# Nanobody mutations at a tyrosine-bearing surface of IreB

A loop tyrosine, close to an arginine, marks this site on an IreB family regulatory phosphoprotein from Bacillota. Nearby lie a helical stretch of proline, alanine and tyrosine, and further arginines.

Target: MDLTPQERQVLEVVFTALQERGYDPARQLAHFLVTGEPAYITAHRGARTQAQRLDRVRLVEALVRAYLEPQFRPSSSGNDSPHEGGRAGSG

Starting nanobody: EVQLVESGGGVVQPGGSLRLSCVASRIISSIKLVAWYRQTPGNQRDWLATIDDEDDILYADSVKGRFTVSRDNAKNTVYLQMNSLRPEDTALYYCRDLLRGYWGQGTLVTVSS

Computed backbone of the complex, before any changes:
Amino acid sequence: MDLTPQERQVLEVVFTALQERGYDPARQLAHFLVTGEPAYITAHRGARTQAQRLDRVRLVEALVRAYLEPQFRPSSSGNDSPHEGGRAGSG
Amino acid sequence: EVQLVESGGGVVQPGGSLRLSCVASRIISSIKLVAWYRQTPGNQRDWLATIDDEDDILYADSVKGRFTVSRDNAKNTVYLQMNSLRPEDTALYYCRDLLRGYWGQGTLVTVSS
Repeated sequence: MDLTPQERQVLEVVFTALQERGYDPARQLAHFLVTGEPAYITAHRGARTQAQRLDRVRLVEALVRAYLEPQFRPSSSGNDSPHEGGRAGSG
Repeated sequence: EVQLVESGGGVVQPGGSLRLSCVASRIISSIKLVAWYRQTPGNQRDWLATIDDEDDILYADSVKGRFTVSRDNAKNTVYLQMNSLRPEDTALYYCRDLLRGYWGQGTLVTVSS
């Protein structure tokens, strides 16, 4: 289950806007995703409006799967999911 | 550890005004992101307004036009100006540092005739 192109684009806008305003984007996004409170997302670059377009449950599910599923693949060598611009992993 | 202290609550008649203060203690050299909430008995805390260090301000629809948030960086203080108060505004009011998750102890506002 990968992020949709729209989810990726929104996350890039939001992450960049939060960084430019001096926030830790992961912390602010986590609070927004858990609470739905748009105040955690800066209005800079329209990021607050963009964040409100996200289906928060869908997005959180996709992120959780991206993190956990590669760790729990039982029978094959690691097949790295392209969820992040990851480094070559060692296992 | 960082402390937030709300003050300025009291008893006021409907239609009246109050200004609440949220003072951050010594450790916060600048308040970056602060929100006001209120809580009535038996209910969850309701978000009212947020202000960041660049004056990016957001209000809940329920208070827009009646409440104004502002900041004074020299005093490390955030204010909530409450105008045209109504009995349903009676609540315990909290400020919160949204970066660190800290809450103040609250200040009580009672609006009654």

All structures here are computer models, and all binding effects are predicted from them rather than measured. Numbering runs sequentially along each chain, without an antibody numbering scheme. Each step mutates the template, meaning the best design so far.

## Step 1: T50S

The binder's Thr50, in CDR2, packs against target Ala39. Would T50S help or hurt the interaction?

Prediction: Help, by a large margin. Ser50 only grazes Ala39, and binder Lys32 now sits near the like-charged target Arg21. Neither change explains the gain, though losing a methyl group may let the surfaces settle together. T50S enters the template.

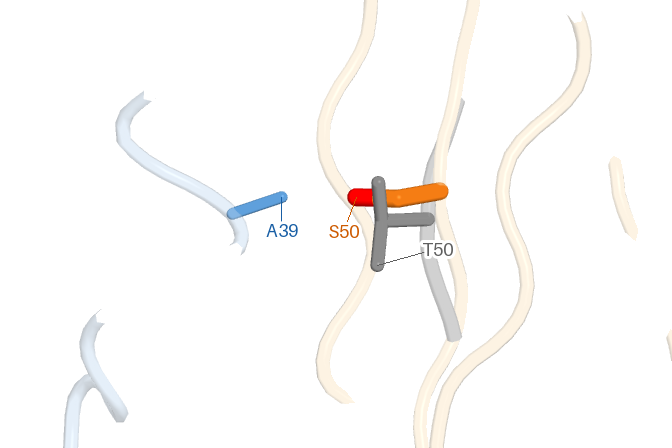
T50S beside target Ala39, with the old side chain gray, the new one orange and target residues blue. In every panel, a dashed line is a polar contact in that particular model; the text goes by what most predictions agree on, which may be fewer bonds.

## Step 2: S50T and L98R

Binder Ser50 grazes target Ala39, while Leu98 in CDR3 packs on target Tyr40. Would S50T with L98R be expected to raise or lower binding?

Prediction: Lower it sharply. No reliable bound arrangement emerges. Restoring threonine undoes the previous gain, so any added cost of putting a charge at position 98 is unknown.

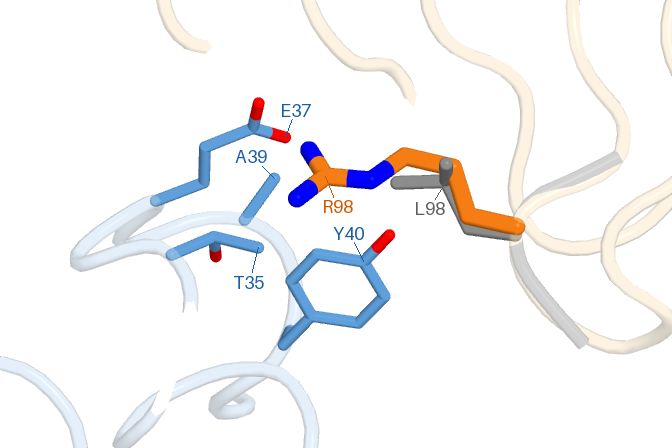
L98R overlaid on the template's pose, near target Glu37, Ala39 and Tyr40.

## Step 3: D56G

The binder's Asp56, in CDR2, forms a salt bridge with target Arg48. Would D56G be a step backward?

Prediction: Yes, binding worsens greatly, and the model cannot place the nanobody with confidence. Glycine removes the carboxylate and loosens the backbone, suggesting that this charge pair helps anchor the loop.

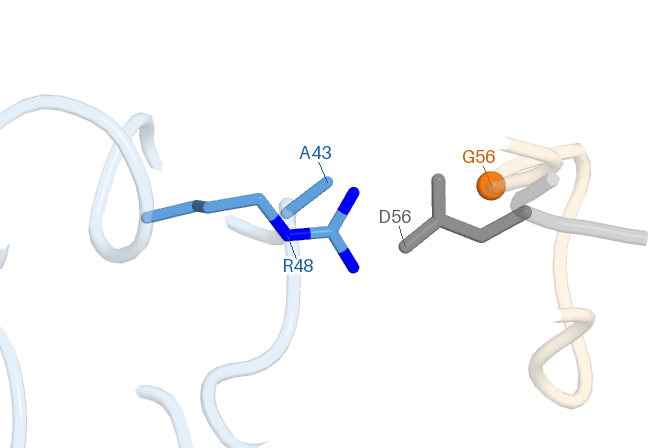
D56G with target Ala43 and Arg48.

## Step 4: D56E and L99R

Binder Asp56 pairs with target Arg48. Leu99, in CDR3, packs on target Tyr23 and makes a backbone hydrogen bond to target Arg27. Does D56E with L99R compromise recognition?

Prediction: Yes, recognition is compromised. Glu56 rests against target Ala43 without the salt bridge, while Arg99 keeps leucine's contacts. Binder Asp53 gains a hydrogen bond to Tyr23 and Leu98 reaches target Ala39, but binder Lys32 moves off Tyr23 and away from target Arg21. Glutamate may be too long for the charge pair, although either mutation could be responsible.

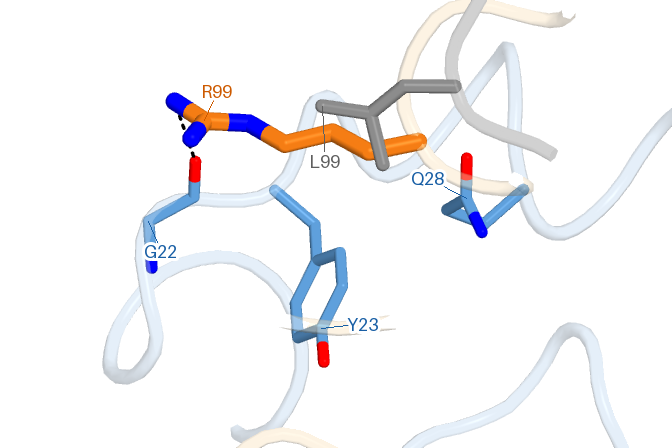
L99R with target Gly22, Tyr23 and Gln28.

## Step 5: E54D and L98H

Binder Glu54, in CDR2, lies against target Arg21 and forms a salt bridge with it; Leu98 packs on target Tyr40. True or false: E54D with L98H would cost some binding.

Prediction: True, much binding is lost, and the pose becomes uncertain. Aspartate shortens the acid's reach and histidine makes a nonpolar contact more polar, but their effects cannot be separated.

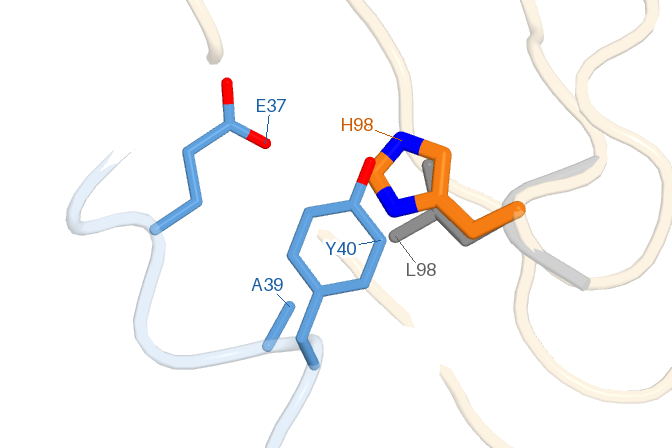
L98H superimposed on the template's pose, with target Glu37, Ala39 and Tyr40.

## Step 6: L33S

The binder's Leu33, in CDR1, packs against target Tyr23. Say what L33S does to the interaction.

Prediction: It loosens the interaction severely, leaving no dependable model of the complex. Small, polar serine probably cannot cover the tyrosine ring as leucine does.

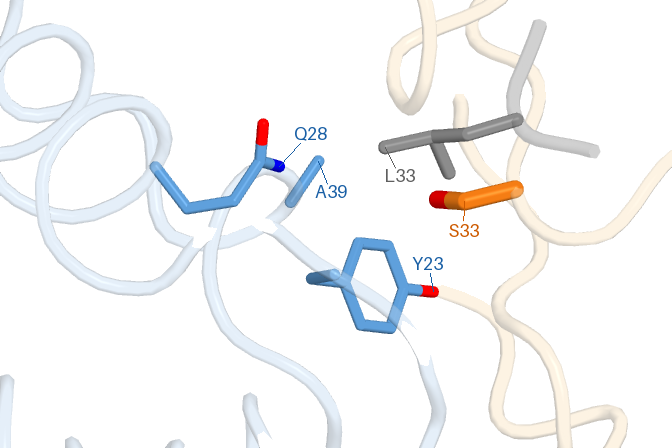
L33S with target Tyr23, Gln28 and Ala39.

## Step 7: K32H and D52N

Binder Lys32, in CDR1, packs on target Tyr23 and hydrogen-bonds to the backbone of target Arg21, despite their like charges. Asp52, in CDR2, forms a salt bridge with that arginine. Would K32H with D52N help or hurt?

Prediction: Hurt, badly. The nanobody finds no convincing placement. Histidine lacks lysine's reach and asparagine lacks aspartate's charge, so either could weaken the hold on Arg21.

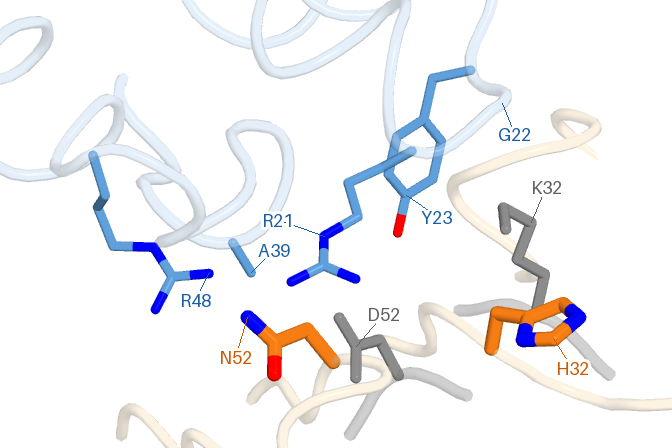
K32H and D52N with target residues including Arg21, Gly22 and Tyr23.

## Step 8: D56F and L58Q

Binder Asp56 pairs with target Arg48, and its CDR2 neighbor Leu58 packs against target Pro38, Ala39 and Arg48. Would D56F with L58Q be expected to raise or lower binding?

Prediction: Lower it, and by a lot. The binding geometry is unresolved. Losing the acid fits the earlier results at position 56, though polar glutamine may also suit the proline and alanine surface poorly.

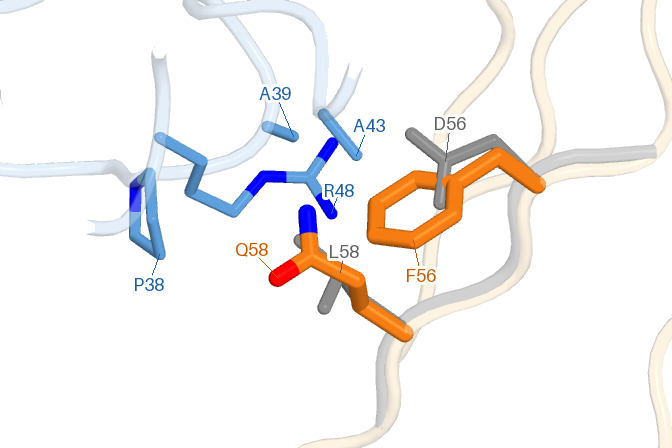
D56F and L58Q laid onto the template's pose, with target Pro38, Ala39, Ala43 and Arg48.

## Step 9: L98V and L99M

Binder Leu98 rests on target Tyr40, while Leu99 contacts target Tyr23 and Arg27. Would L98V with L99M be a step backward?

Prediction: Yes, a long one, with no trustworthy pose. Both replacements are hydrophobic, so shape may matter: valine is shorter and branches nearer the backbone, while methionine is unbranched. Neither is tested alone.

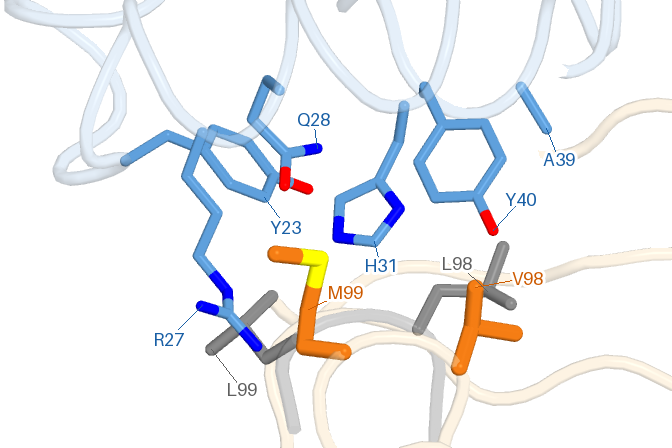
L98V and L99M with target residues including Tyr23, Arg27 and Tyr40.

## Step 10: K32I and S50Y

Binder Lys32 contacts target Tyr23 and the Arg21 backbone, and Ser50 brushes target Ala39. Does K32I with S50Y compromise recognition?

Prediction: Yes, severely; the model settles on no clear complex. Isoleucine cannot make lysine's side-chain hydrogen bond, and tyrosine may crowd a position where even threonine fares worse than serine. Either could account for the loss.

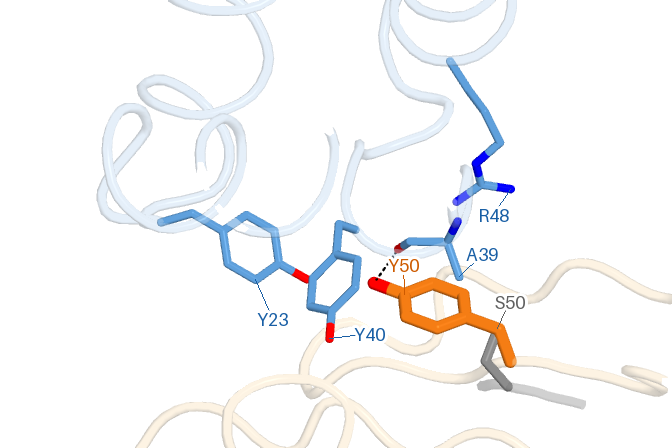
S50Y with target Tyr23, Ala39, Tyr40 and Arg48.

## Step 11: K32Q and L98S

Binder Lys32 lies by target Arg21 and Tyr23, and Leu98 covers part of target Tyr40. True or false: K32Q with L98S would cost some binding.

Prediction: True, a great deal is lost, and the docking is uncertain. Glutamine can still donate a hydrogen bond but is shorter and neutral, while serine gives up nonpolar surface. This pair alone cannot show which matters.

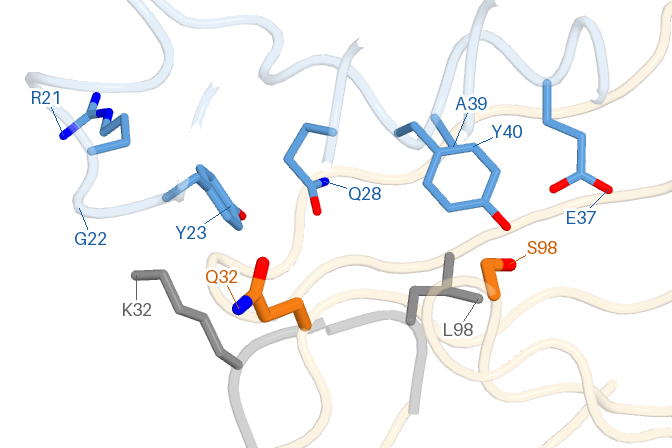
K32Q and L98S with target residues including Arg21, Tyr23 and Tyr40.

## Step 12: R96Y

The binder's Arg96, in CDR3, hydrogen-bonds to target Tyr40 in the starting design but only skims it in the template. Say what R96Y does to the interaction.

Prediction: It loosens the interaction. Tyr96 likewise makes only marginal contact, and binder Asp56 regains a hydrogen bond to the target's Ala43 backbone. These contacts do not explain the decline.

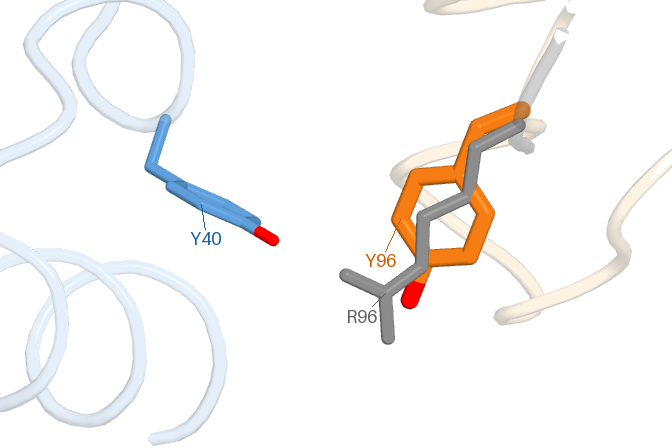
R96Y beside target Tyr40.

## Step 13: S50G and L98W

Binder Ser50 lightly touches target Ala39, and Leu98 packs on target Tyr40. Would S50G with L98W help or hurt?

Prediction: Hurt, heavily, with no credible bound orientation. Tryptophan may be too bulky beside Tyr40, or glycine may leave CDR2 too flexible.

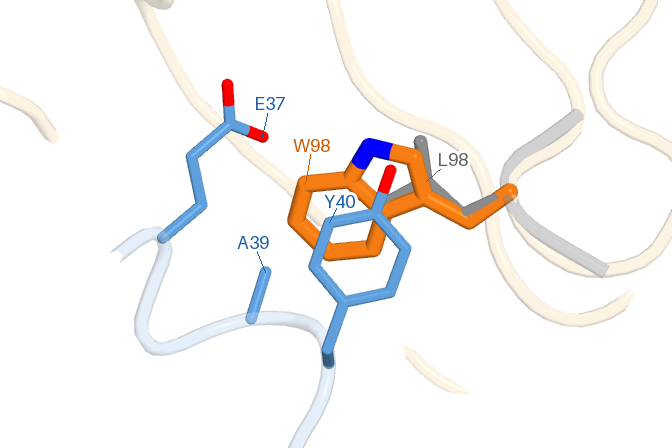
L98W placed on the template's pose, with target Glu37, Ala39 and Tyr40.

## Step 14: L98S

Binder Leu98, which lies against target Tyr40, now changes alone. Would L98S be expected to raise or lower binding?

Prediction: Lower it steeply. The complex again lacks a well-defined pose. This mutation is enough to explain step 11, leaving the effect of K32Q unknown. Leucine's nonpolar fit against the ring probably matters, consistent with the losses in every variant that replaces it.

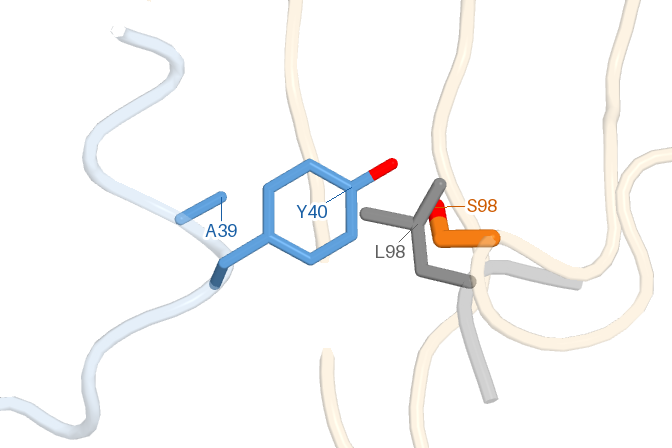
L98S with target Ala39 and Tyr40.

## Step 15: E54G and R100E

Binder Glu54 packs against target Arg21 and pairs with its charge, while Arg100, in CDR3, just brushes target Arg27. Would E54G with R100E be a step backward?

Prediction: No, a step forward. Gly54 and Glu100 make only faint contact with their respective arginines, and binder Asp56 recovers its hydrogen bond to the target's Ala43 backbone. The charge reversal may ease repulsion near Arg27, or glycine may relax CDR2; neither can be credited alone. Both mutations join the template.

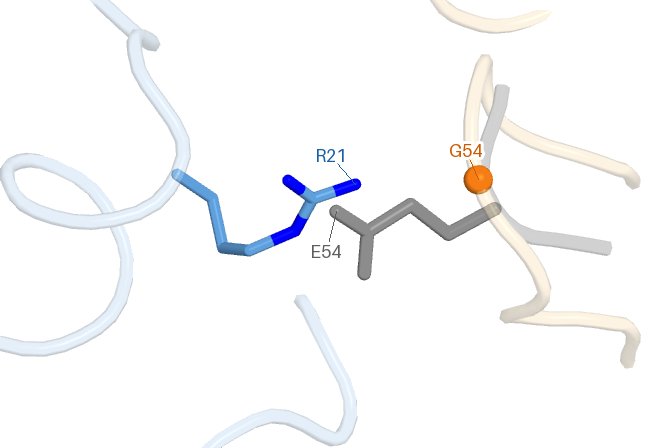
E54G beside target Arg21.

## Step 16: S30R and L99T

Binder Ser30, in CDR1, has no steady target contact. Leu99 packs on target Tyr23 and hydrogen-bonds through its backbone to target Arg27. Does S30R with L99T compromise recognition?

Prediction: No, recognition improves. Arg30 also lacks a persistent partner, and Thr99 preserves both of leucine's interactions, so the contacts leave the gain unexplained. Both mutations are kept.

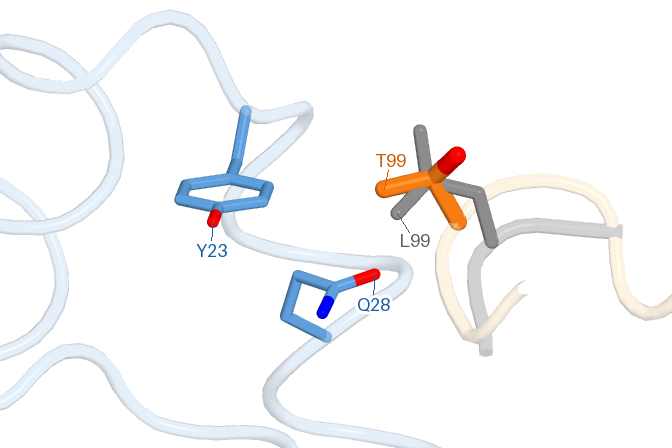
L99T with target Tyr23 and Gln28.

## The resulting design

The best design comes from step 16 and carries S30R, T50S, E54G, L99T and R100E. It has a confidently modelled interface and is predicted to bind far better than the start.

Final nanobody: EVQLVESGGGVVQPGGSLRLSCVASRIISRIKLVAWYRQTPGNQRDWLASIDDGDDILYADSVKGRFTVSRDNAKNTVYLQMNSLRPEDTALYYCRDLTEGYWGQGTLVTVSS

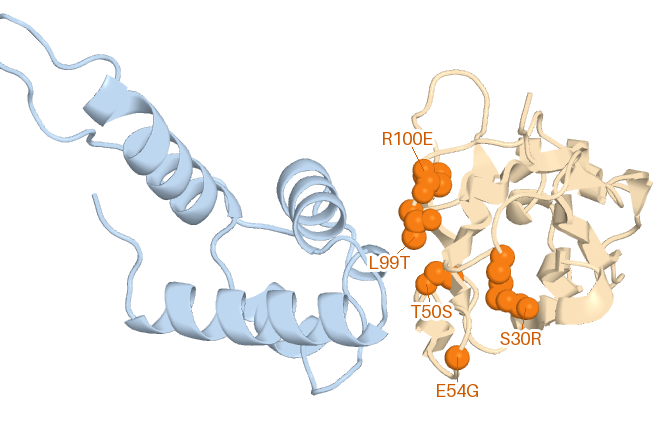
The final complex, with the target pale blue, the binder pale orange and side chains that differ from the start as orange spheres.

## What this target wants from a binder

The predictions favor leucines against the target's tyrosines: binder Leu33 on Tyr23, and Leu98 on Tyr40 and Ala39. Serine alone at either position is very costly. Binder position 99 also covers Tyr23, with leucine or threonine, while its backbone bonds to target Arg27.

They also favor aspartates facing the target's arginines. Binder Asp56 pairs with Arg48 and bonds to the Ala43 backbone, and every variant replacing it fares worse. Binder Asp52 and Asp53 pair with Arg21 in the final model, where the salt bridge from position 54 is dispensable.

Near target Ala39, small serine is preferred to threonine at binder position 50, and Arg96 is preferred to tyrosine beside target Tyr40. Binder Lys32, on the target's Arg21 backbone, and Leu58, on target Pro38, Ala39 and Arg48, look worth keeping, though they change only in pairs. Framework Tyr37 and Trp47 contact target Glu37 and Ala39 respectively, but remain untested.

Above all, the predictions argue against stripping nonpolar surface from positions 33 and 98, removing the aspartate at 56, or adding bulk at 50.